# Fitting a nanobody to a helical patch on an Asgard protein

A binder at this site must cover greasy leucine, valine and alanine side chains while accommodating the glutamates and arginines among them. Burying the first kind is generally favorable, but burying a charge without a partner is costly. The site spans helical surface and a glycine-rich loop on a dinitrogenase iron-molybdenum cofactor biosynthesis domain-containing protein from the Asgard archaea.

Target: MKVAIPVSSKIDNPTMFNRFGRAKYFCIIETEDETAVFLDNPAVDARGGAGLRAVEFLVENGVQSVIVPQLGPNADRALRAANVSIFQGEQLPVKDLISKLKNEDLRKI

Starting nanobody: QVQLVESGGGLVQAGGSLRLSCAASGSSFIFLFMGWYRQAPGKQRELVAAISRKQVAIYADSVKGRFTLSRDNAKNTVYLQMNSLKPEDTAVYYCNVFSGGSYWGQGTQVTVSS

A model of the two together, with the target as the first chain:
Amino acid sequence: MKVAIPVSSKIDNPTMFNRFGRAKYFCIIETEDETAVFLDNPAVDARGGAGLRAVEFLVENGVQSVIVPQLGPNADRALRAANVSIFQGEQLPVKDLISKLKNEDLRKI
Amino acid sequence: QVQLVESGGGLVQAGGSLRLSCAASGSSFIFLFMGWYRQAPGKQRELVAAISRKQVAIYADSVKGRFTLSRDNAKNTVYLQMNSLKPEDTAVYYCNVFSGGSYWGQGTQVTVSS
């Protein structure tokens, strides 16, 4: 399952960024083998519609779920319309969030 | 290859209305999102509105309550009704459709005179 987490840096095991659509990067993790890639978020500097553009980008990259902080209403609507599962996370390192997801310790919203 | 045919732009006085249309052809895709972006001279392209195949609409804050987006899935066509137009709505309006990738129209000019 491909999971995206918003991050502000490409360092090893970065902490989740506090915004979804304006994150500088997305960390895309395959949960079966925990391989990860970092992708530049094309929506980071969007004047409007950053949430929608970010969702479209993640869908293009085969993302099935996100671990996110608080969402604005447009990002929420776009994720649900795209059938992307939404998990509520805290600003924790990516590896901790993936561990919590695998243990069913994250709220699905 | 997806082709987008935009219509309905033009010159209108402030307080007036315009209706934009965009028909998608050349594909059997049912697009996840259809909608409109706009770009004023010297500014970045910005979302105006988008609507999902299930009729869930997303609007930019600057147009909410004045603009209405609708789509006809059978015709692969999206419509933007623009009411209470202001000079700051002056821009090139681009049709956009998304399903696994984005496709863009050539743009249609909307000019709102004071």

Nothing here comes from an assay: every structure and every effect on binding is a model's prediction. Numbering runs sequentially along each chain rather than following an antibody scheme. Each candidate alters the current lead, initially the starting nanobody, and is compared with it. Changes always refer to the binder.

## 1. p.Tyr59Lys

The backbone of binder Tyr59, in CDR2, hydrogen-bonds to target Asn74. What happens to predicted binding with p.Tyr59Lys is that it goes down, so the change is dropped.

The lysine only grazes Asn74. Binder Tyr37 gains a hydrogen bond to target Arg53, Val56 reaches target Ala81, and Leu32 replaces Phe98 against target Val59. A backbone bond needs no particular side chain, so its loss suggests a shifted pose.

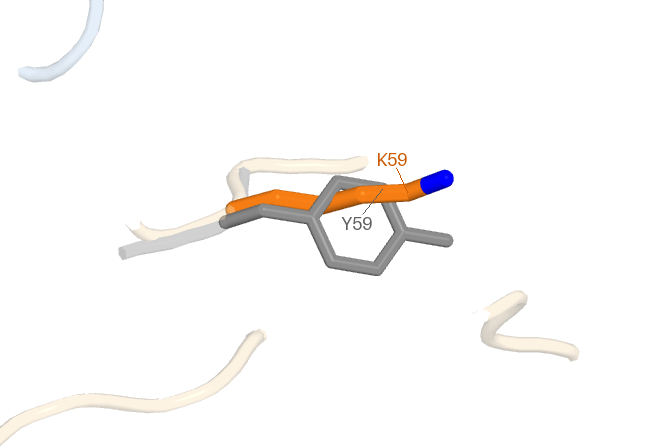
p.Tyr59Lys, with the old side chain gray and the new one orange; target residues, blue in these close-ups, are too distant to appear. In every panel, a dashed line is a polar contact in that particular model; the description keeps to bonds found in a majority of the models.

## 2. p.Phe98Thr/p.Gly100Arg

In CDR3, Phe98 rests on target Glu56, Val59 and Glu60, while Gly100 brushes Glu60. The pair is predicted to destabilize the complex severely.

No reliable pose emerges. Losing the ring could be responsible, as could crowding by arginine.

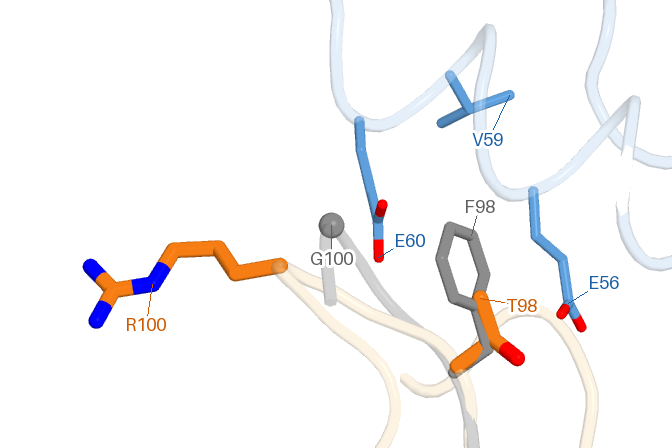
p.Phe98Thr/p.Gly100Arg overlaid on the lead's pose, beside target Glu56, Val59 and Glu60.

## 3. p.Phe98Lys/p.Ser102Lys

Lysines replace Phe98 and nearby Ser102, which skims target Glu56 and Glu60. For this variant, modelled affinity declines steeply.

The binder cannot be placed with confidence. Positive charges near glutamates look attractive, but apparently do not make up for the lost packing.

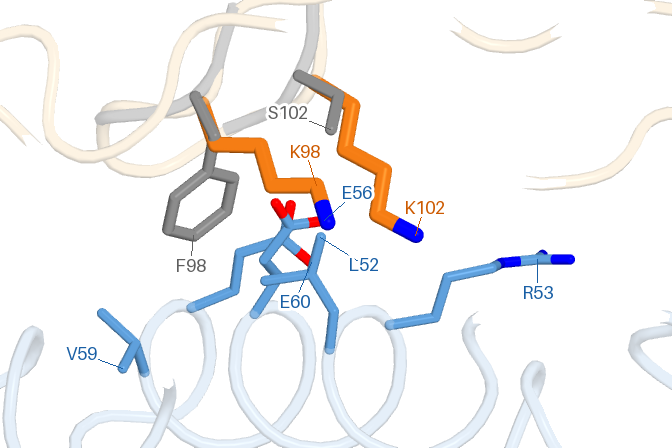
p.Phe98Lys/p.Ser102Lys on the lead's pose, near target Arg53, Glu56, Val59 and Glu60.

## 4. p.Phe98Met

Methionine alone replaces the ring lying across target Glu56, Val59 and Glu60. Predicted binding goes down sharply.

Again there is no trustworthy pose. Since methionine is also hydrophobic, the patch probably needs the broad, rigid face of phenylalanine, which can cover both the valine and the glutamates' carbon stems.

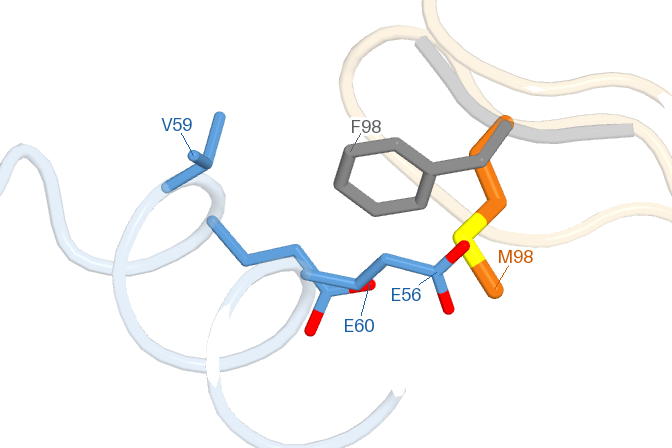
p.Phe98Met on the lead's pose, with target Glu56, Val59 and Glu60.

## 5. p.Tyr59Gln/p.Ser102Tyr

Binder Tyr59 makes the backbone bond to target Asn74, and Ser102 lies at the fringe of target Glu56 and Glu60. The computed outcome is a complex of about unchanged stability, and the lead stays.

Gln59 scarcely meets Asn74, while Tyr102 lies against target Arg53 and hydrogen-bonds to its backbone. Binder Phe98 trades target Val59 for Phe57, and binder Leu32 and Val56 pick up target Val59 and Ala81, respectively. Gains and losses may cancel.

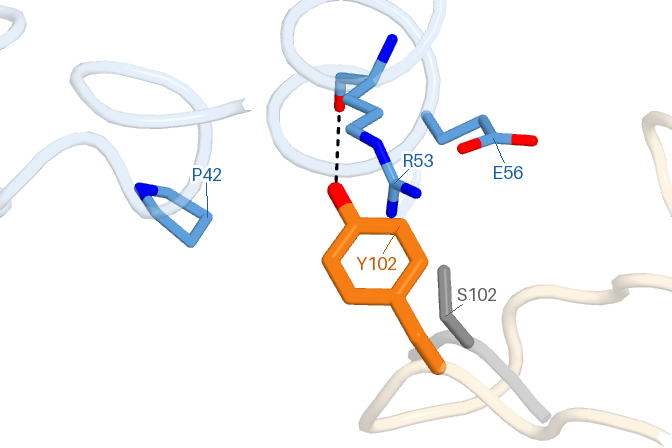
p.Ser102Tyr, with the old binder overlaid on the new pose, near target Pro42, Arg53 and Glu56.

## 6. p.Leu32Ile/p.Gly101Arg

Leu32, in CDR1, sits against target Ala82, and Gly101, in CDR3, grazes target Glu60. For this variant, predicted affinity improves, and it becomes the current lead.

Ile32 keeps the Ala82 contact, and Arg101 still only grazes Glu60. A better hydrophobic fit or a loose electrostatic attraction could help, but neither change can be credited separately.

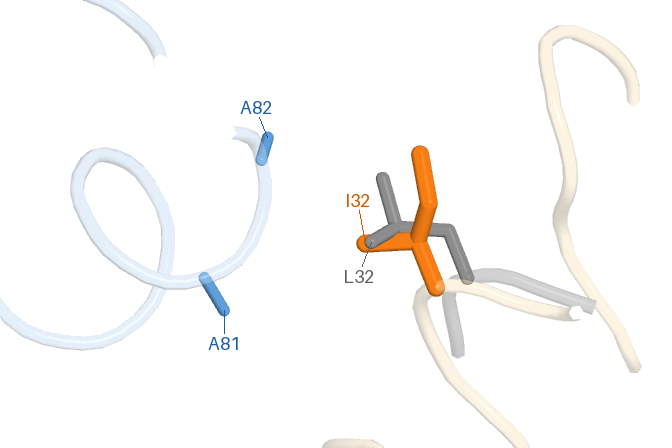
p.Leu32Ile beside target Ala81 and Ala82.

## 7. p.Phe33Thr/p.Ile58Trp

Phe33, in CDR1, covers target Leu52, Glu56, Ala78 and Ala81. Ile58, in CDR2, now leans on target Asn74. With both replaced, expected binding falls a long way.

No dependable pose remains. Threonine may leave the largely nonpolar patch uncovered, and tryptophan may be too bulky.

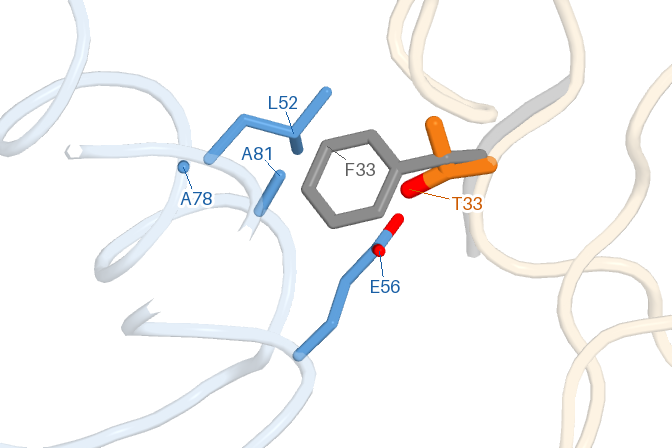
p.Phe33Thr on the lead's pose, facing target Leu52, Glu56, Ala78 and Ala81.

## 8. p.Ile58Trp/p.Phe98Tyr

Tryptophan again replaces Ile58 at target Asn74, while Phe98, over target Glu56, Val59 and Glu60, gains a hydroxyl. The modelled outcome is a greatly destabilized complex.

The pose is uncertain. Tryptophan is shared with the previous candidate, which makes it suspect, though the hydroxyl could also be costly to bury.

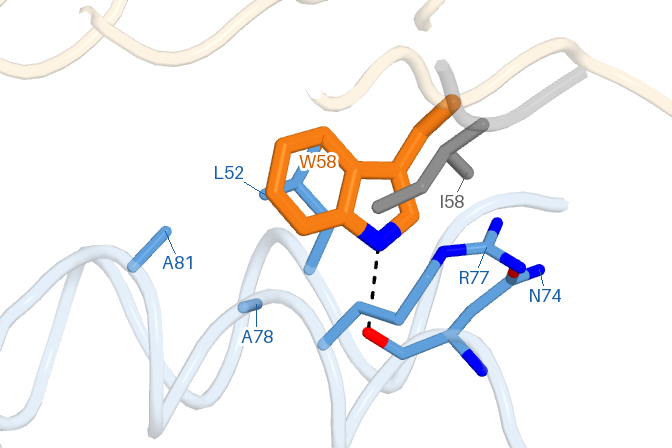
p.Ile58Trp near target Leu52, Asn74, Arg77, Ala78 and Ala81.

## 9. p.Ser52Arg/p.Val56Glu

In CDR2, Ser52 just reaches target Ala81, and Val56 lies against target Arg77. For this variant, computed affinity declines drastically.

No convincing complex forms in the model. Glutamate could in principle pair with Arg77, but it sacrifices valine's nonpolar contact, and the new arginine may lack room.

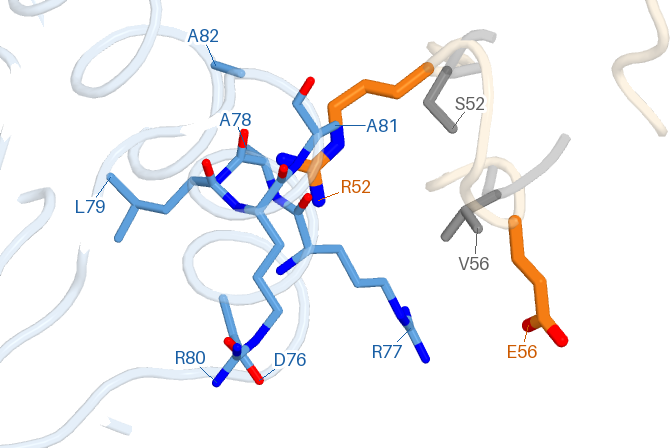
p.Ser52Arg/p.Val56Glu on the lead's pose, along the target stretch from Asp76 to Ala82.

## 10. p.Ser52Thr/p.Phe98Ile

Branched side chains replace Ser52, near target Ala81, and Phe98, on target Glu56, Val59 and Glu60. Predicted binding goes down heavily.

The placement is unreliable. Losing the ring could suffice, as it does with methionine, so little is learned about threonine.

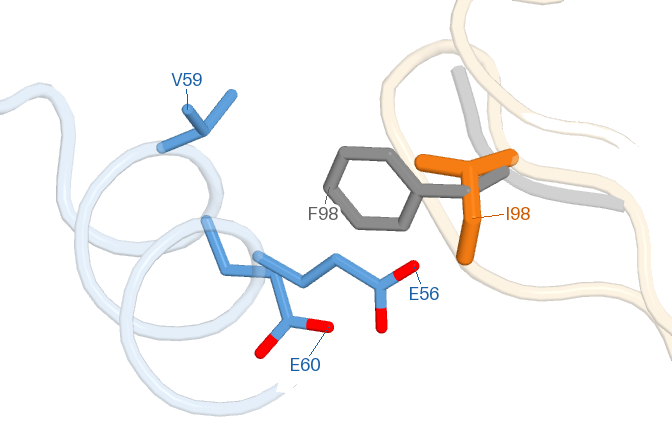
p.Phe98Ile on the lead's pose, against target Glu56, Val59 and Glu60.

## 11. p.Ser99Asp

Ser99, in CDR3, has no lasting contact with the target. The change is predicted to stabilize the complex, and it joins the current lead.

Asp99 makes no steady contact either, so the interface does not explain the gain. It might favor a loop shape that presents neighboring Phe98 well.

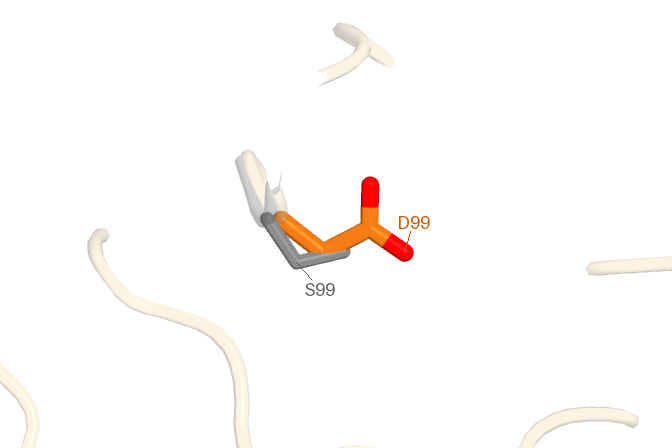
p.Ser99Asp, with no target residue near enough to draw.

## 12. p.Ala50Leu/p.Ser52Gly

In CDR2, Ala50 lightly touches target Leu52, and Ser52 lightly touches target Ala81. For this variant, predicted affinity declines sharply.

The model settles on no clear pose. Leucine may overfill a tight space, or glycine may loosen the loop.

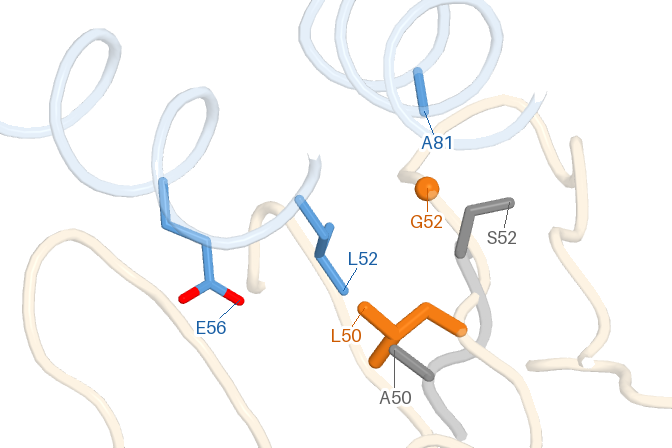
p.Ala50Leu/p.Ser52Gly near target Leu52, Glu56 and Ala81.

## 13. p.Phe33Trp/p.Phe98Arg

Phe33 spans target Leu52, Glu56, Ala78 and Ala81, and Phe98 spans target Glu56, Val59 and Glu60. With both exchanged, modelled binding goes far down.

No credible pose survives. Removing Phe98 could account for this, leaving open whether position 33 accepts a larger ring.

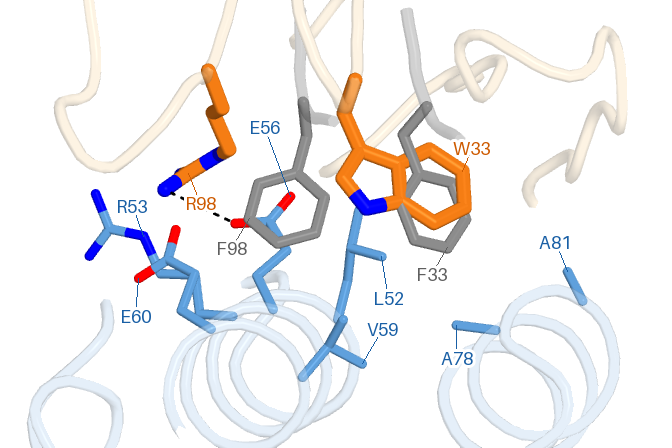
p.Phe33Trp/p.Phe98Arg amid target Leu52, Glu56, Val59, Glu60, Ala78 and Ala81.

## 14. p.Phe98Lys

Lysine, now on its own, replaces the ring on target Glu56, Val59 and Glu60. The predicted outcome is a strongly destabilized complex.

The binder again lacks a reliable placement. This isolates what candidate 3 suggests: complementary charge seems a poor substitute for aromatic packing here.

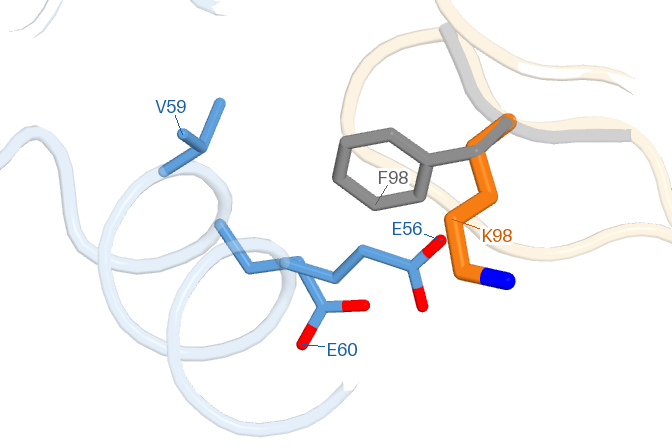
p.Phe98Lys on the lead's pose, beside target Glu56, Val59 and Glu60.

## 15. p.Gly100Thr

Binder Gly100 now skims target Val59 and Glu60. For the p.Gly100Thr variant, computed affinity holds about steady, and the lead keeps glycine.

Thr100 only brushes Glu60. This rim position appears to accept a small side chain without profiting from it.

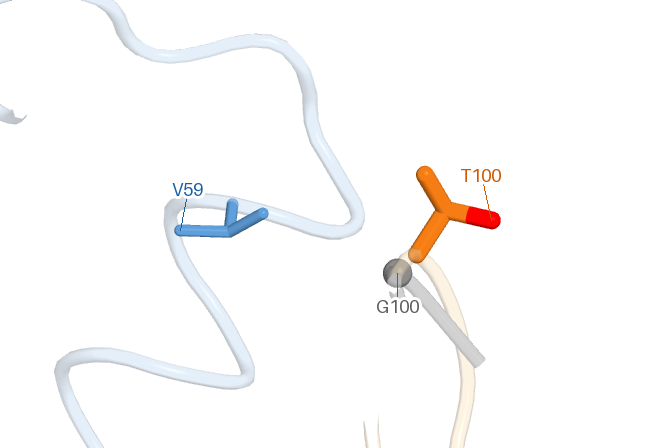
p.Gly100Thr near target Val59.

## 16. p.Tyr59Gln/p.Phe98Pro

Binder Tyr59 by now barely reaches target Asn74, while Phe98 still covers target Glu56, Val59 and Glu60. With this pair, predicted binding drops steeply.

No firm pose is found. Glutamine is tolerated in candidate 5, so suspicion falls on proline, which removes the ring and constrains the backbone.

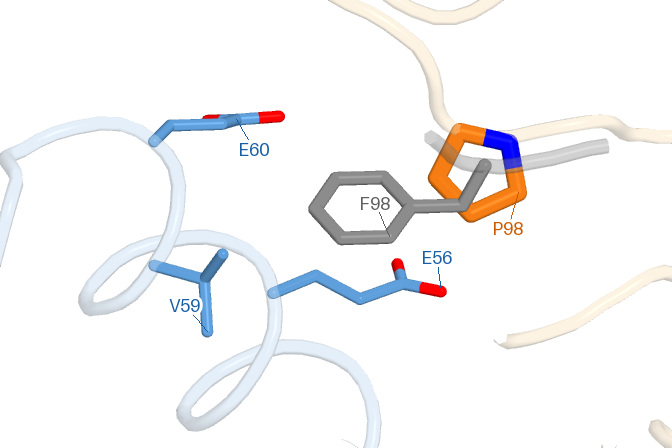
p.Phe98Pro on the lead's pose, with target Glu56, Val59 and Glu60.

## 17. p.Phe29Ser/p.Ser52Ala

Phe29, in CDR1, makes no persistent target contact, and Ser52 grazes target Ala81. The pair is predicted to stabilize the complex, and it becomes the current lead.

Ser29 stays clear of the target, and Ala52 still grazes Ala81, so contacts offer no explanation. Alanine may suit its nonpolar neighbor, or serine may let CDR1 settle differently.

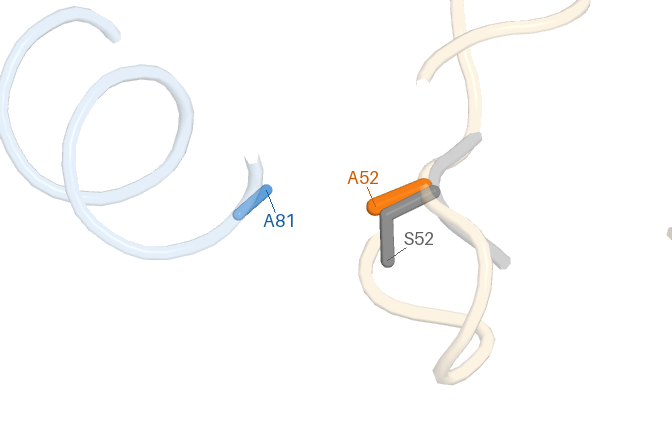
p.Ser52Ala beside target Ala81.

## What this target wants

Candidate 17 is the best design overall, carrying p.Phe29Ser/p.Leu32Ile/p.Ser52Ala/p.Ser99Asp/p.Gly101Arg. Its predicted binding is far better than the starting nanobody's, although confidence in the modelled interface is only moderate.

Final sequence: QVQLVESGGGLVQAGGSLRLSCAASGSSSIFIFMGWYRQAPGKQRELVAAIARKQVAIYADSVKGRFTLSRDNAKNTVYLQMNSLKPEDTAVYYCNVFDGRSYWGQGTQVTVSS

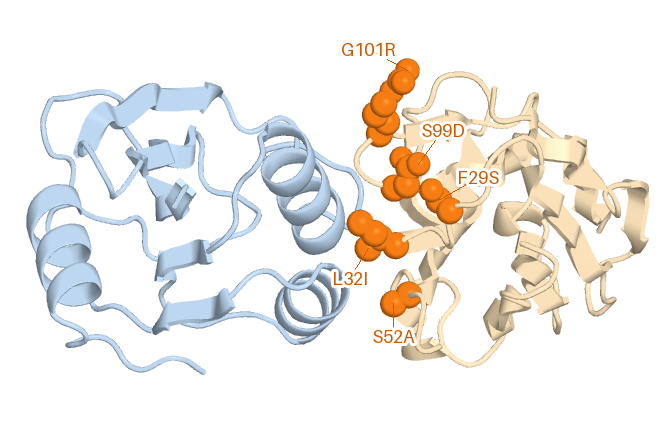
The final complex, with the target pale blue, the binder pale orange and the changed side chains as orange spheres.

The predictions favor keeping phenylalanine at binder position 98, across target Glu56, Val59 and Glu60. They also support Phe33 over target Leu52, Glu56, Ala78 and Ala81, though it is never changed alone. Around these rings sit aliphatic side chains: Ile32 on target Ala82, Val56 on target Arg77, Ile58 on target Asn74, and framework Leu47 on target Gly49 and Leu52. Framework Gln44 and Glu46 lie against target Arg47.

The predicted gains come from candidates that preserve this core, with aspartate at binder position 99 and, as pairs, Ile32 with Arg101 and Ser29 with Ala52. The clearest thing to avoid is trading Phe98 for a flexible or charged side chain, however inviting the glutamates look. On weaker evidence from combined changes, the predictions also discourage extra bulk at binder positions 50, 52 and 58, and a charge at 56.